# Mutating a nanobody against an HTH luxR-type domain

The target is an HTH luxR-type domain-containing protein from Actinomycetes.

Target sequence: MVGKPVLDEEDLRLLRLLAAGLPLETVARQLGLSERTVRRRIRAVCDRLGVNAPIQAVVWAVRRGML

Starting nanobody and first baseline, numbered sequentially along the chain: QVQLQESGGGLVQAGGSLRLSCAASGSISSLITSGWYRQAPGKQRELLASILSDGRTFYADSVKDRFTISRDNAKNTVYLQINSLKPEDTAVYYCNSYIRESGGELWEYWGQGTQVTVSS

All structures and changes in binding described here are computed predictions, and none has been measured.

1. Is predicted binding impaired by Y98D? Yes, severely. The nanobody's Y98, in CDR3, rests against the target's V6, W60, R64 and M66, bridging the N-terminal strand and the C-terminal end of the domain. With aspartate there, the complex cannot be modelled with confidence. A tyrosine ring offers a broad surface to this largely nonpolar patch, whereas a short carboxylate covers little of it and is costly to take out of water. The positive charge of the target's R64 is apparently no compensation.

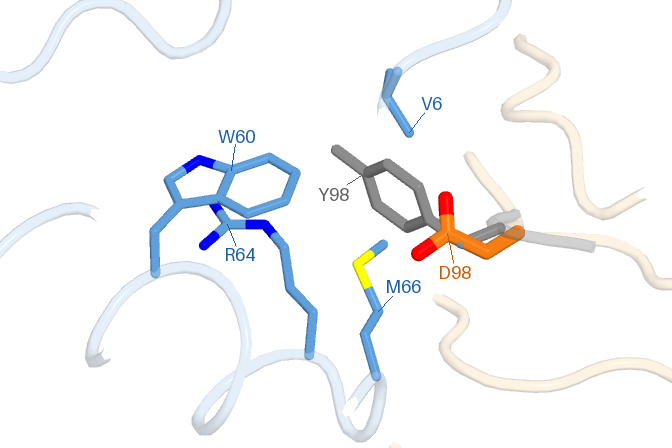
Y98D, laid onto the baseline's pose beside target residues V6, W60, R64 and M66, with the old side chain gray, the new one orange and the target's residues blue. Dashes in these pictures mark polar contacts in a single prediction; a bond that most other predictions lack is treated as absent in the text.

2. How does E108N affect the nanobody's predicted recognition of the target? Recognition suffers badly. E108, in CDR3, makes a main-chain hydrogen bond with K4 in the target's N-terminal strand, and the mutant has no dependable binding pose. Asparagine has the same backbone atoms, so that bond alone does not explain the loss. Glutamate may help by placing a negative charge near the target's lysine, or by favoring an extended backbone more than asparagine does.

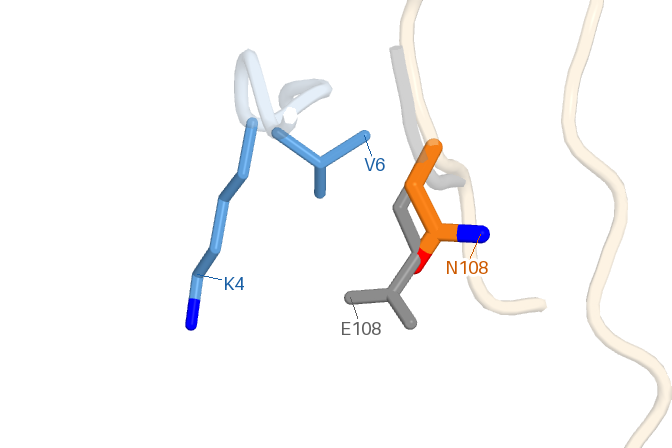
E108N, superimposed on the baseline's pose, with target residues K4 and V6.

3. Is the W107Y mutant predicted to bind less or more avidly than the baseline? Much less avidly. W107, in CDR3, lies along the target's G3, K4 and P5, and with tyrosine in its place the nanobody's position on the target becomes uncertain. Glycine leaves the backbone exposed and proline presents a nonpolar ring, and both make good partners for a flat aromatic face. The inference is that this stretch needs the breadth of tryptophan's fused rings, which tyrosine cannot match.

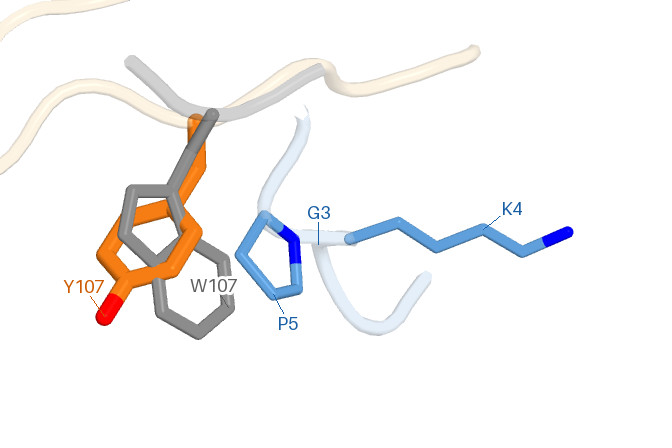
W107Y, placed on the baseline's pose, alongside target residues G3, K4 and P5.

4. What's the likely effect of R100H? Likely a loss in binding. R100, in CDR3, only grazes the target's E9, L12 and M66, yet the histidine mutant yields no trustworthy pose. Such light contacts say little about the cause. Histidine is shorter, stiffer and mostly uncharged at neutral pH, so it may lack the reach or the positive charge that is useful near the target's acidic E9.

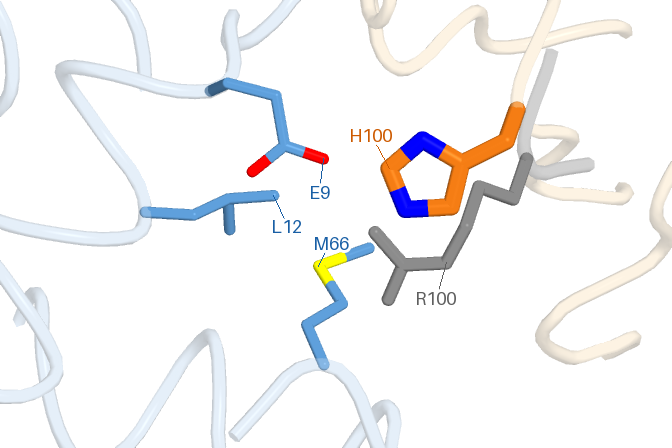
R100H, with target residues E9, L12 and M66.

5. Does L106Q impair binding in the prediction? Yes, greatly. L106, in CDR3, does two jobs: its backbone hydrogen-bonds to that of the target's V6 and L7, and its side chain nestles against the target's L12 and M66. The glutamine mutant fails to settle into a reliable pose. A polar amide between leucine and methionine would give up water without finding a good partner, and a poorly seated side chain could also unsettle the backbone pairing.

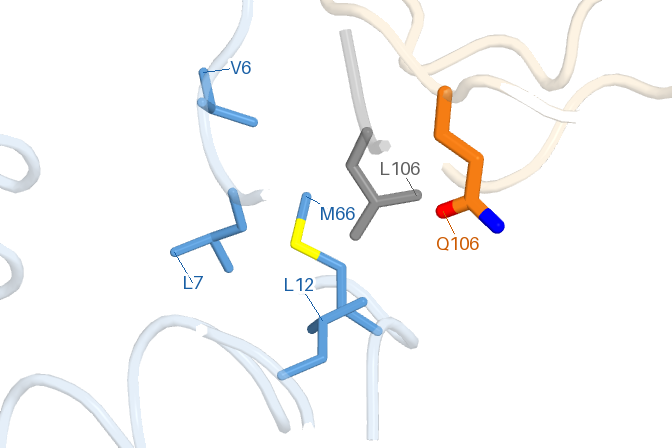
L106Q, overlaid on the baseline's pose, among target residues V6, L7, L12 and M66.

6. What does I99S do to modelled recognition of the target? Recognition improves greatly, and this mutant becomes the baseline. Neither isoleucine nor serine at this CDR3 position makes lasting contact with the target. The gains appear elsewhere on the nanobody: framework Y37 now hydrogen-bonds to the target's R64, while in CDR2, S50 hydrogen-bonds to the backbone of the target's R63 and F58 leans against that same arginine. The effect therefore seems indirect. Removing a bulky branched side chain may let CDR3 adjust, so that the body of the nanobody sits closer to the end of the target's last helix.

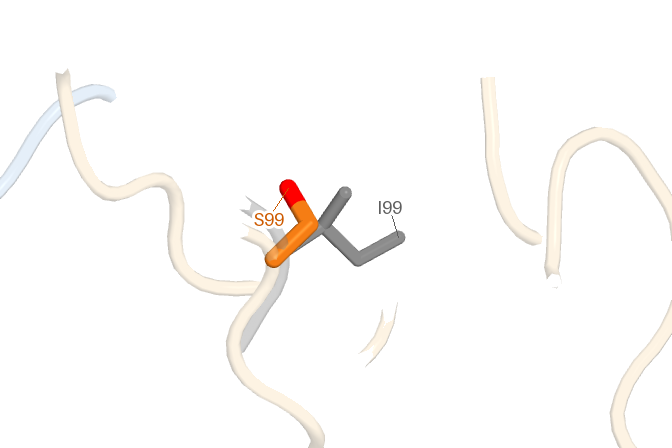
I99S, with no target residue near enough to be drawn.

7. Compared with the baseline, which now carries I99S, how avidly is the I32D mutant expected to bind? Less avidly. I32, in CDR1, brushes the target's R64, G65 and M66, while aspartate keeps no consistent contact. CDR3 is affected too: E108 picks up contact with the target's V6, but Y98 loses its contact with V6, and L106 loses the target's L12. Even a lightly engaged nonpolar residue may thus help to seat the central side chains in a way that a small charged one does not.

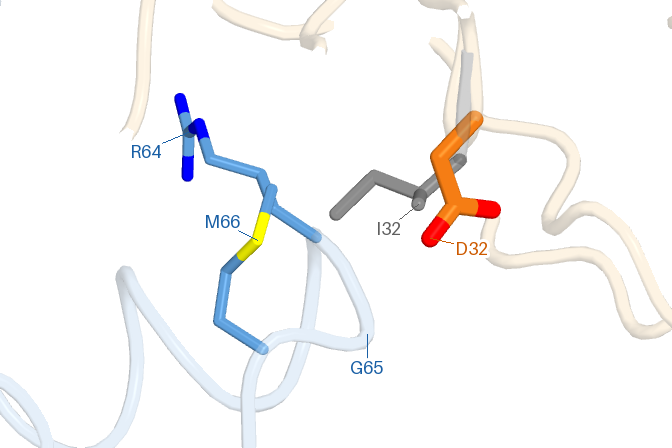
I32D, near target residues R64, G65 and M66.

8. What is Y109S likely to do? It is likely to cause a large loss in binding. Y109, in CDR3, lies against the target's G3, and the serine mutant cannot be placed on the target with any certainty. An aromatic ring can cover the bare backbone of a glycine, which serine is too small to do. The loss is large for so modest a contact, so the tyrosine may also support the shape of CDR3.

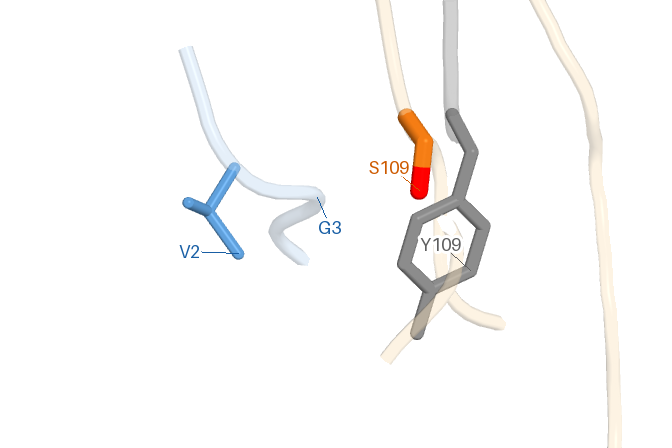
Y109S, with target residues V2 and G3.

9. Is modelled binding weakened by E108R? Yes, drastically. The baseline's E108 pairs through its backbone with the target's K4, but no convincing pose emerges with arginine. This mutation reverses the charge beside a lysine and adds bulk, so repulsion and crowding are both plausible. Since neutral asparagine also fares badly, the simplest reading is that losing the glutamate is itself costly.

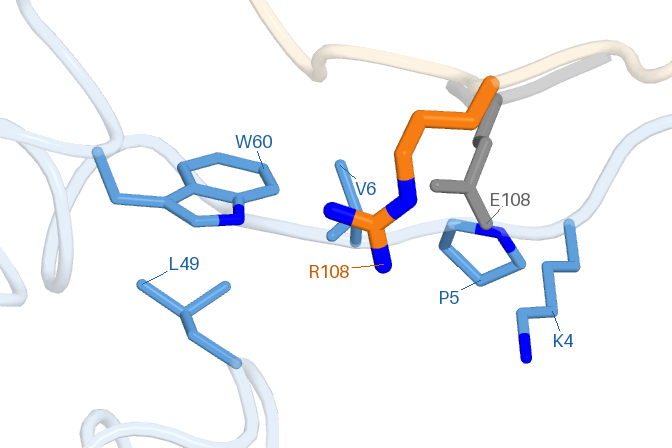
E108R, laid onto the baseline's pose, with target residues K4, P5, V6, L49 and W60.

10. How does predicted recognition respond to G104F? It suffers. G104, in CDR3, makes only glancing contact with the target's E9 and L12. Phenylalanine presses against E9, so the mutant has a firmer contact here and still does worse. A nonpolar ring is an indifferent partner for a glutamate, and glycine may allow a bend in the loop that other residues find hard to adopt.

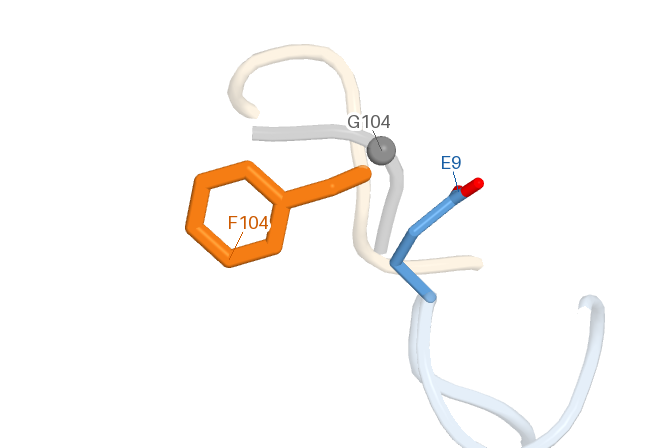
G104F, next to target residue E9.

11. Should the E108G mutant bind less or more avidly than the baseline? Far less avidly, by prediction. Glycine could in principle keep the main-chain hydrogen bond from position 108 to the target's K4, yet the modelled complex is unreliable. Crowding cannot be the cause, since glycine has no side chain. Asparagine, arginine and glycine all lack the negative charge, which suggests that the charge matters, although glycine's flexibility could also loosen the strand.

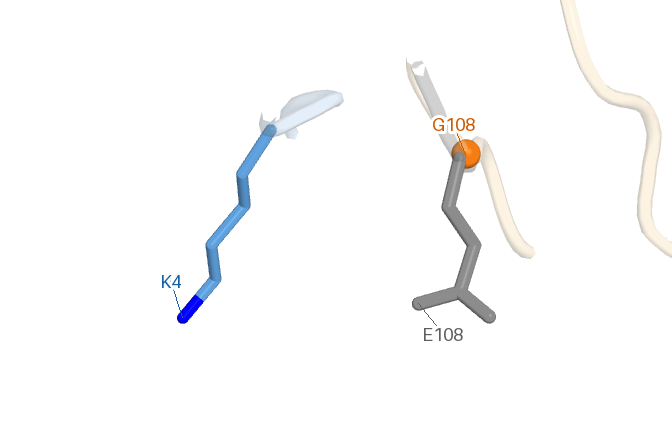
E108G, beside target residue K4.

12. What's the likely consequence of Y98A? Likely a steep drop in binding. Alanine removes the ring that meets the target's V6, W60, R64 and M66, and the prediction no longer arrives at a well-defined complex. This helps to interpret Y98D. Alanine is nonpolar and uncharged but is also very damaging, so the loss of the large aromatic surface is probably enough to explain both results.

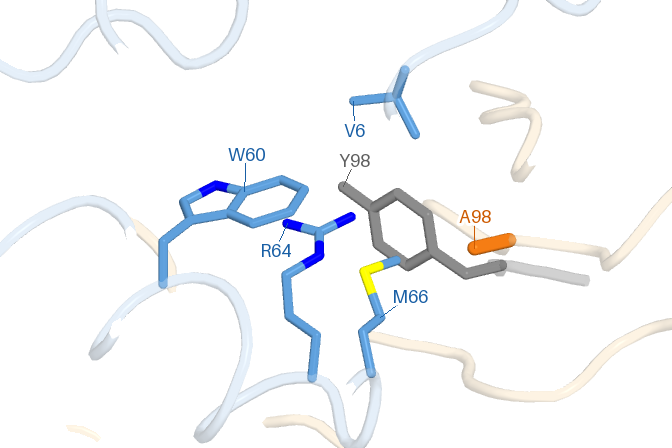
Y98A, with target residues V6, W60, R64 and M66.

13. Is predicted binding impaired by R100K? No, it's preserved, and the baseline keeps its arginine. In this baseline, the nanobody's R100 sits close to the target's R16, a like charge, and lysine does the same. Any repulsion is therefore left in place. Taken with the loss for histidine, the result suggests that a long, flexible, positive side chain suits position 100 despite that neighbor.

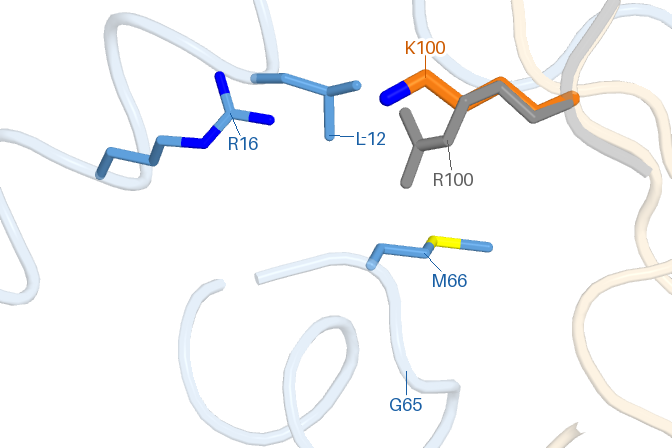
R100K, with target residues L12, R16, G65 and M66.

14. What effect does L106I have on computed recognition of the target? Recognition improves, and the mutation joins I99S in the baseline. Isoleucine keeps leucine's backbone hydrogen bonds with the target's V6 and L7 and its packing against L7, L12 and M66, and it packs against V6 as well. The nanobody's R100 also gains a hydrogen bond to the backbone of the target's M66. Isoleucine retains the nonpolar character that glutamine lacks, and its branch close to the backbone favors a strand conformation, so it probably suits both of this position's jobs.

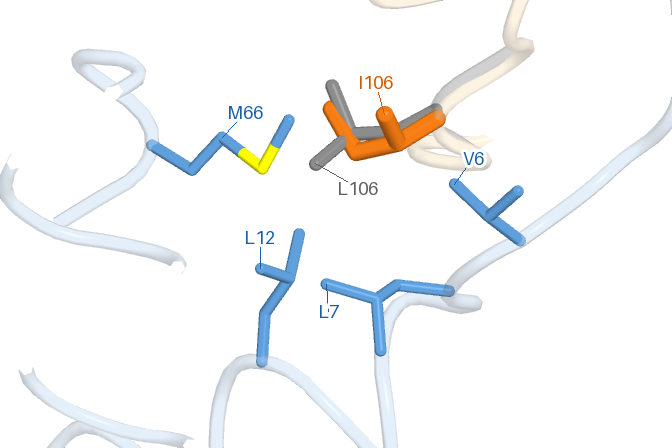
L106I, among target residues V6, L7, L12 and M66.

15. How avidly is the F58Y mutant predicted to bind, relative to the baseline? About equally avidly, so the mutation is not carried forward. F58, in CDR2, rests against the target's R63, and tyrosine makes the same contact. Either ring can lie along an arginine side chain, and the extra hydroxyl seems to add little.

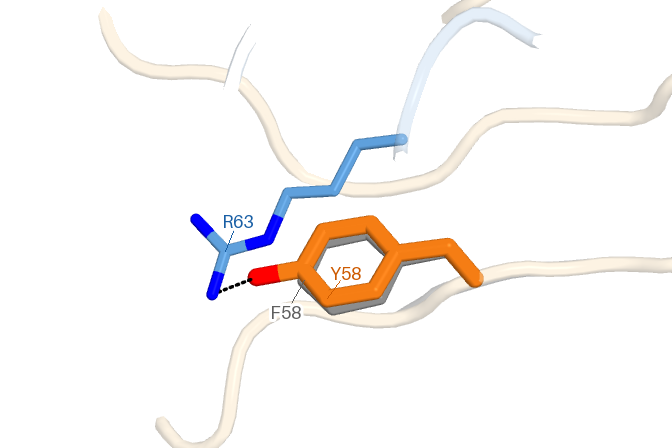
F58Y, beside target residue R63.

16. What's the likely effect of S50N? Likely a gain in binding, and the baseline now carries I99S + L106I + S50N. Serine at this CDR2 position hydrogen-bonds to the backbone of the target's R63, and so does asparagine, so the contacts do not account for the gain. Backbone carbonyls at the end of a helix often lack partners, and the longer amide side chain may reach this one with better geometry.

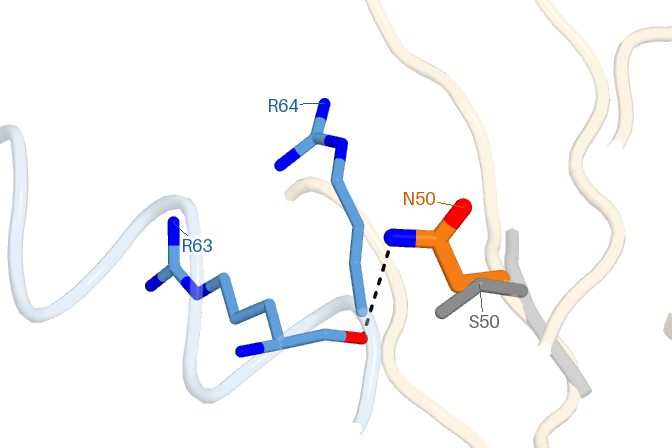
S50N, with target residues R63 and R64.

17. Does F58W reduce predicted binding? No, it stays about level, and the baseline is unchanged. Tryptophan leans on the target's R63 just as phenylalanine does. The site apparently has room for a larger ring but little use for the extra area, in contrast to position 107, where the choice of ring matters greatly.

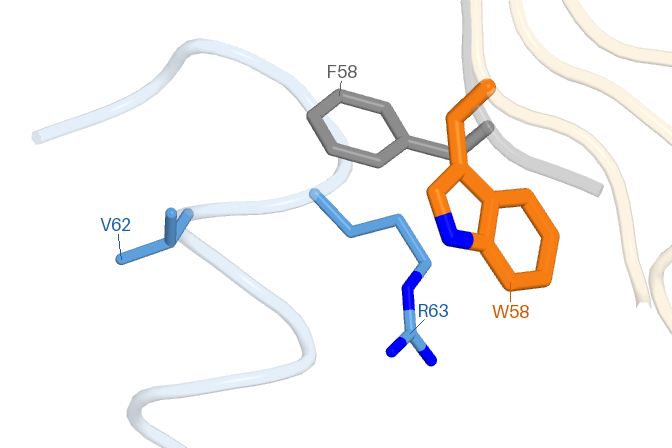
F58W, with target residues V62 and R63.

18. With S50N now in place, how does F58Y affect modelled recognition? Recognition looks essentially the same, and F58 stays. Here tyrosine keeps the packing against the target's R63 and adds a hydrogen bond to it. That bond brings no clear benefit, perhaps because polar groups at the surface can bond just as well with water.

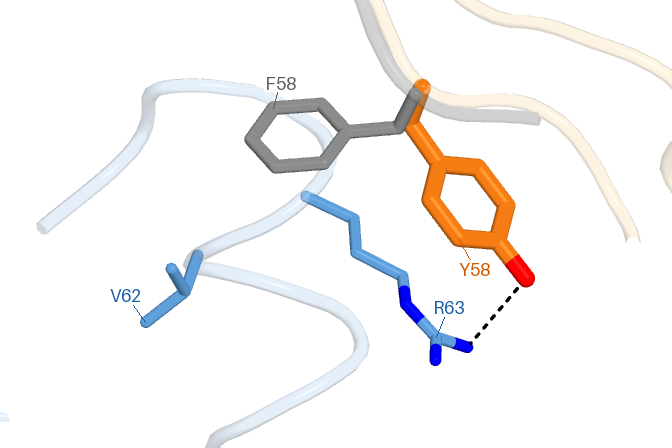
F58Y in the S50N background, with target residues V62 and R63.

The best design overall carries S50N + I99S + L106I. It is predicted to bind far better than the starting nanobody, and its interface is modelled with confidence.

Final sequence: QVQLQESGGGLVQAGGSLRLSCAASGSISSLITSGWYRQAPGKQRELLANILSDGRTFYADSVKDRFTISRDNAKNTVYLQINSLKPEDTAVYYCNSYSRESGGEIWEYWGQGTQVTVSS

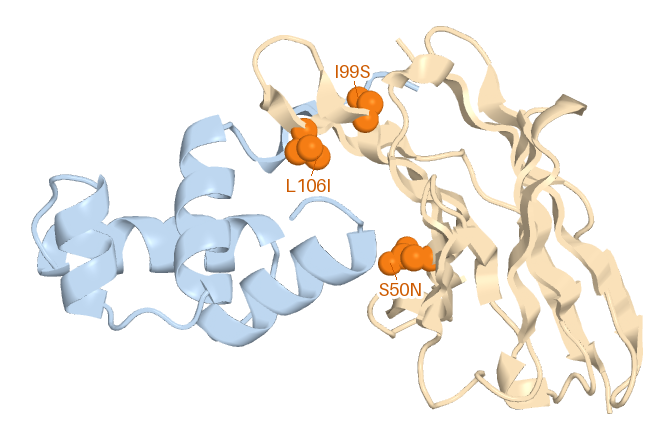
The whole final complex, with the target pale blue, the nanobody pale orange and the side chains that differ from the start shown as orange spheres.

Against this target, the predictions favor a CDR3 that pairs with the N-terminal strand, with nanobody positions 106 and 108 bonding to the backbone of the target's K4, V6 and L7. Position 106 needs a nonpolar side chain for the target's V6, L7, L12 and M66, and isoleucine is the best of those tried. Position 108 favors glutamate, which in the final model also forms a salt bridge with the target's K4. Large aromatics carry much of the rest: Y98 against the target's V6, W60, R64 and M66, W107 along its G3 to P5, and Y109 over its G3.

At the target's C-terminal end, the predictions favor hydrogen bonds from the nanobody's N50 to the backbone of R63 and from its Y37 to R64, with a nonpolar I32 nearby. Phenylalanine, tyrosine and tryptophan serve about equally at position 58, as do arginine and lysine at 100. Serine is strongly preferred to isoleucine at 99, although it makes no lasting contact with the target. The changes to avoid, on these predictions, are shrinking the CDR3 aromatics, replacing E108, and placing glutamine at 106, aspartate at 32, histidine at 100 or a bulky ring at 104.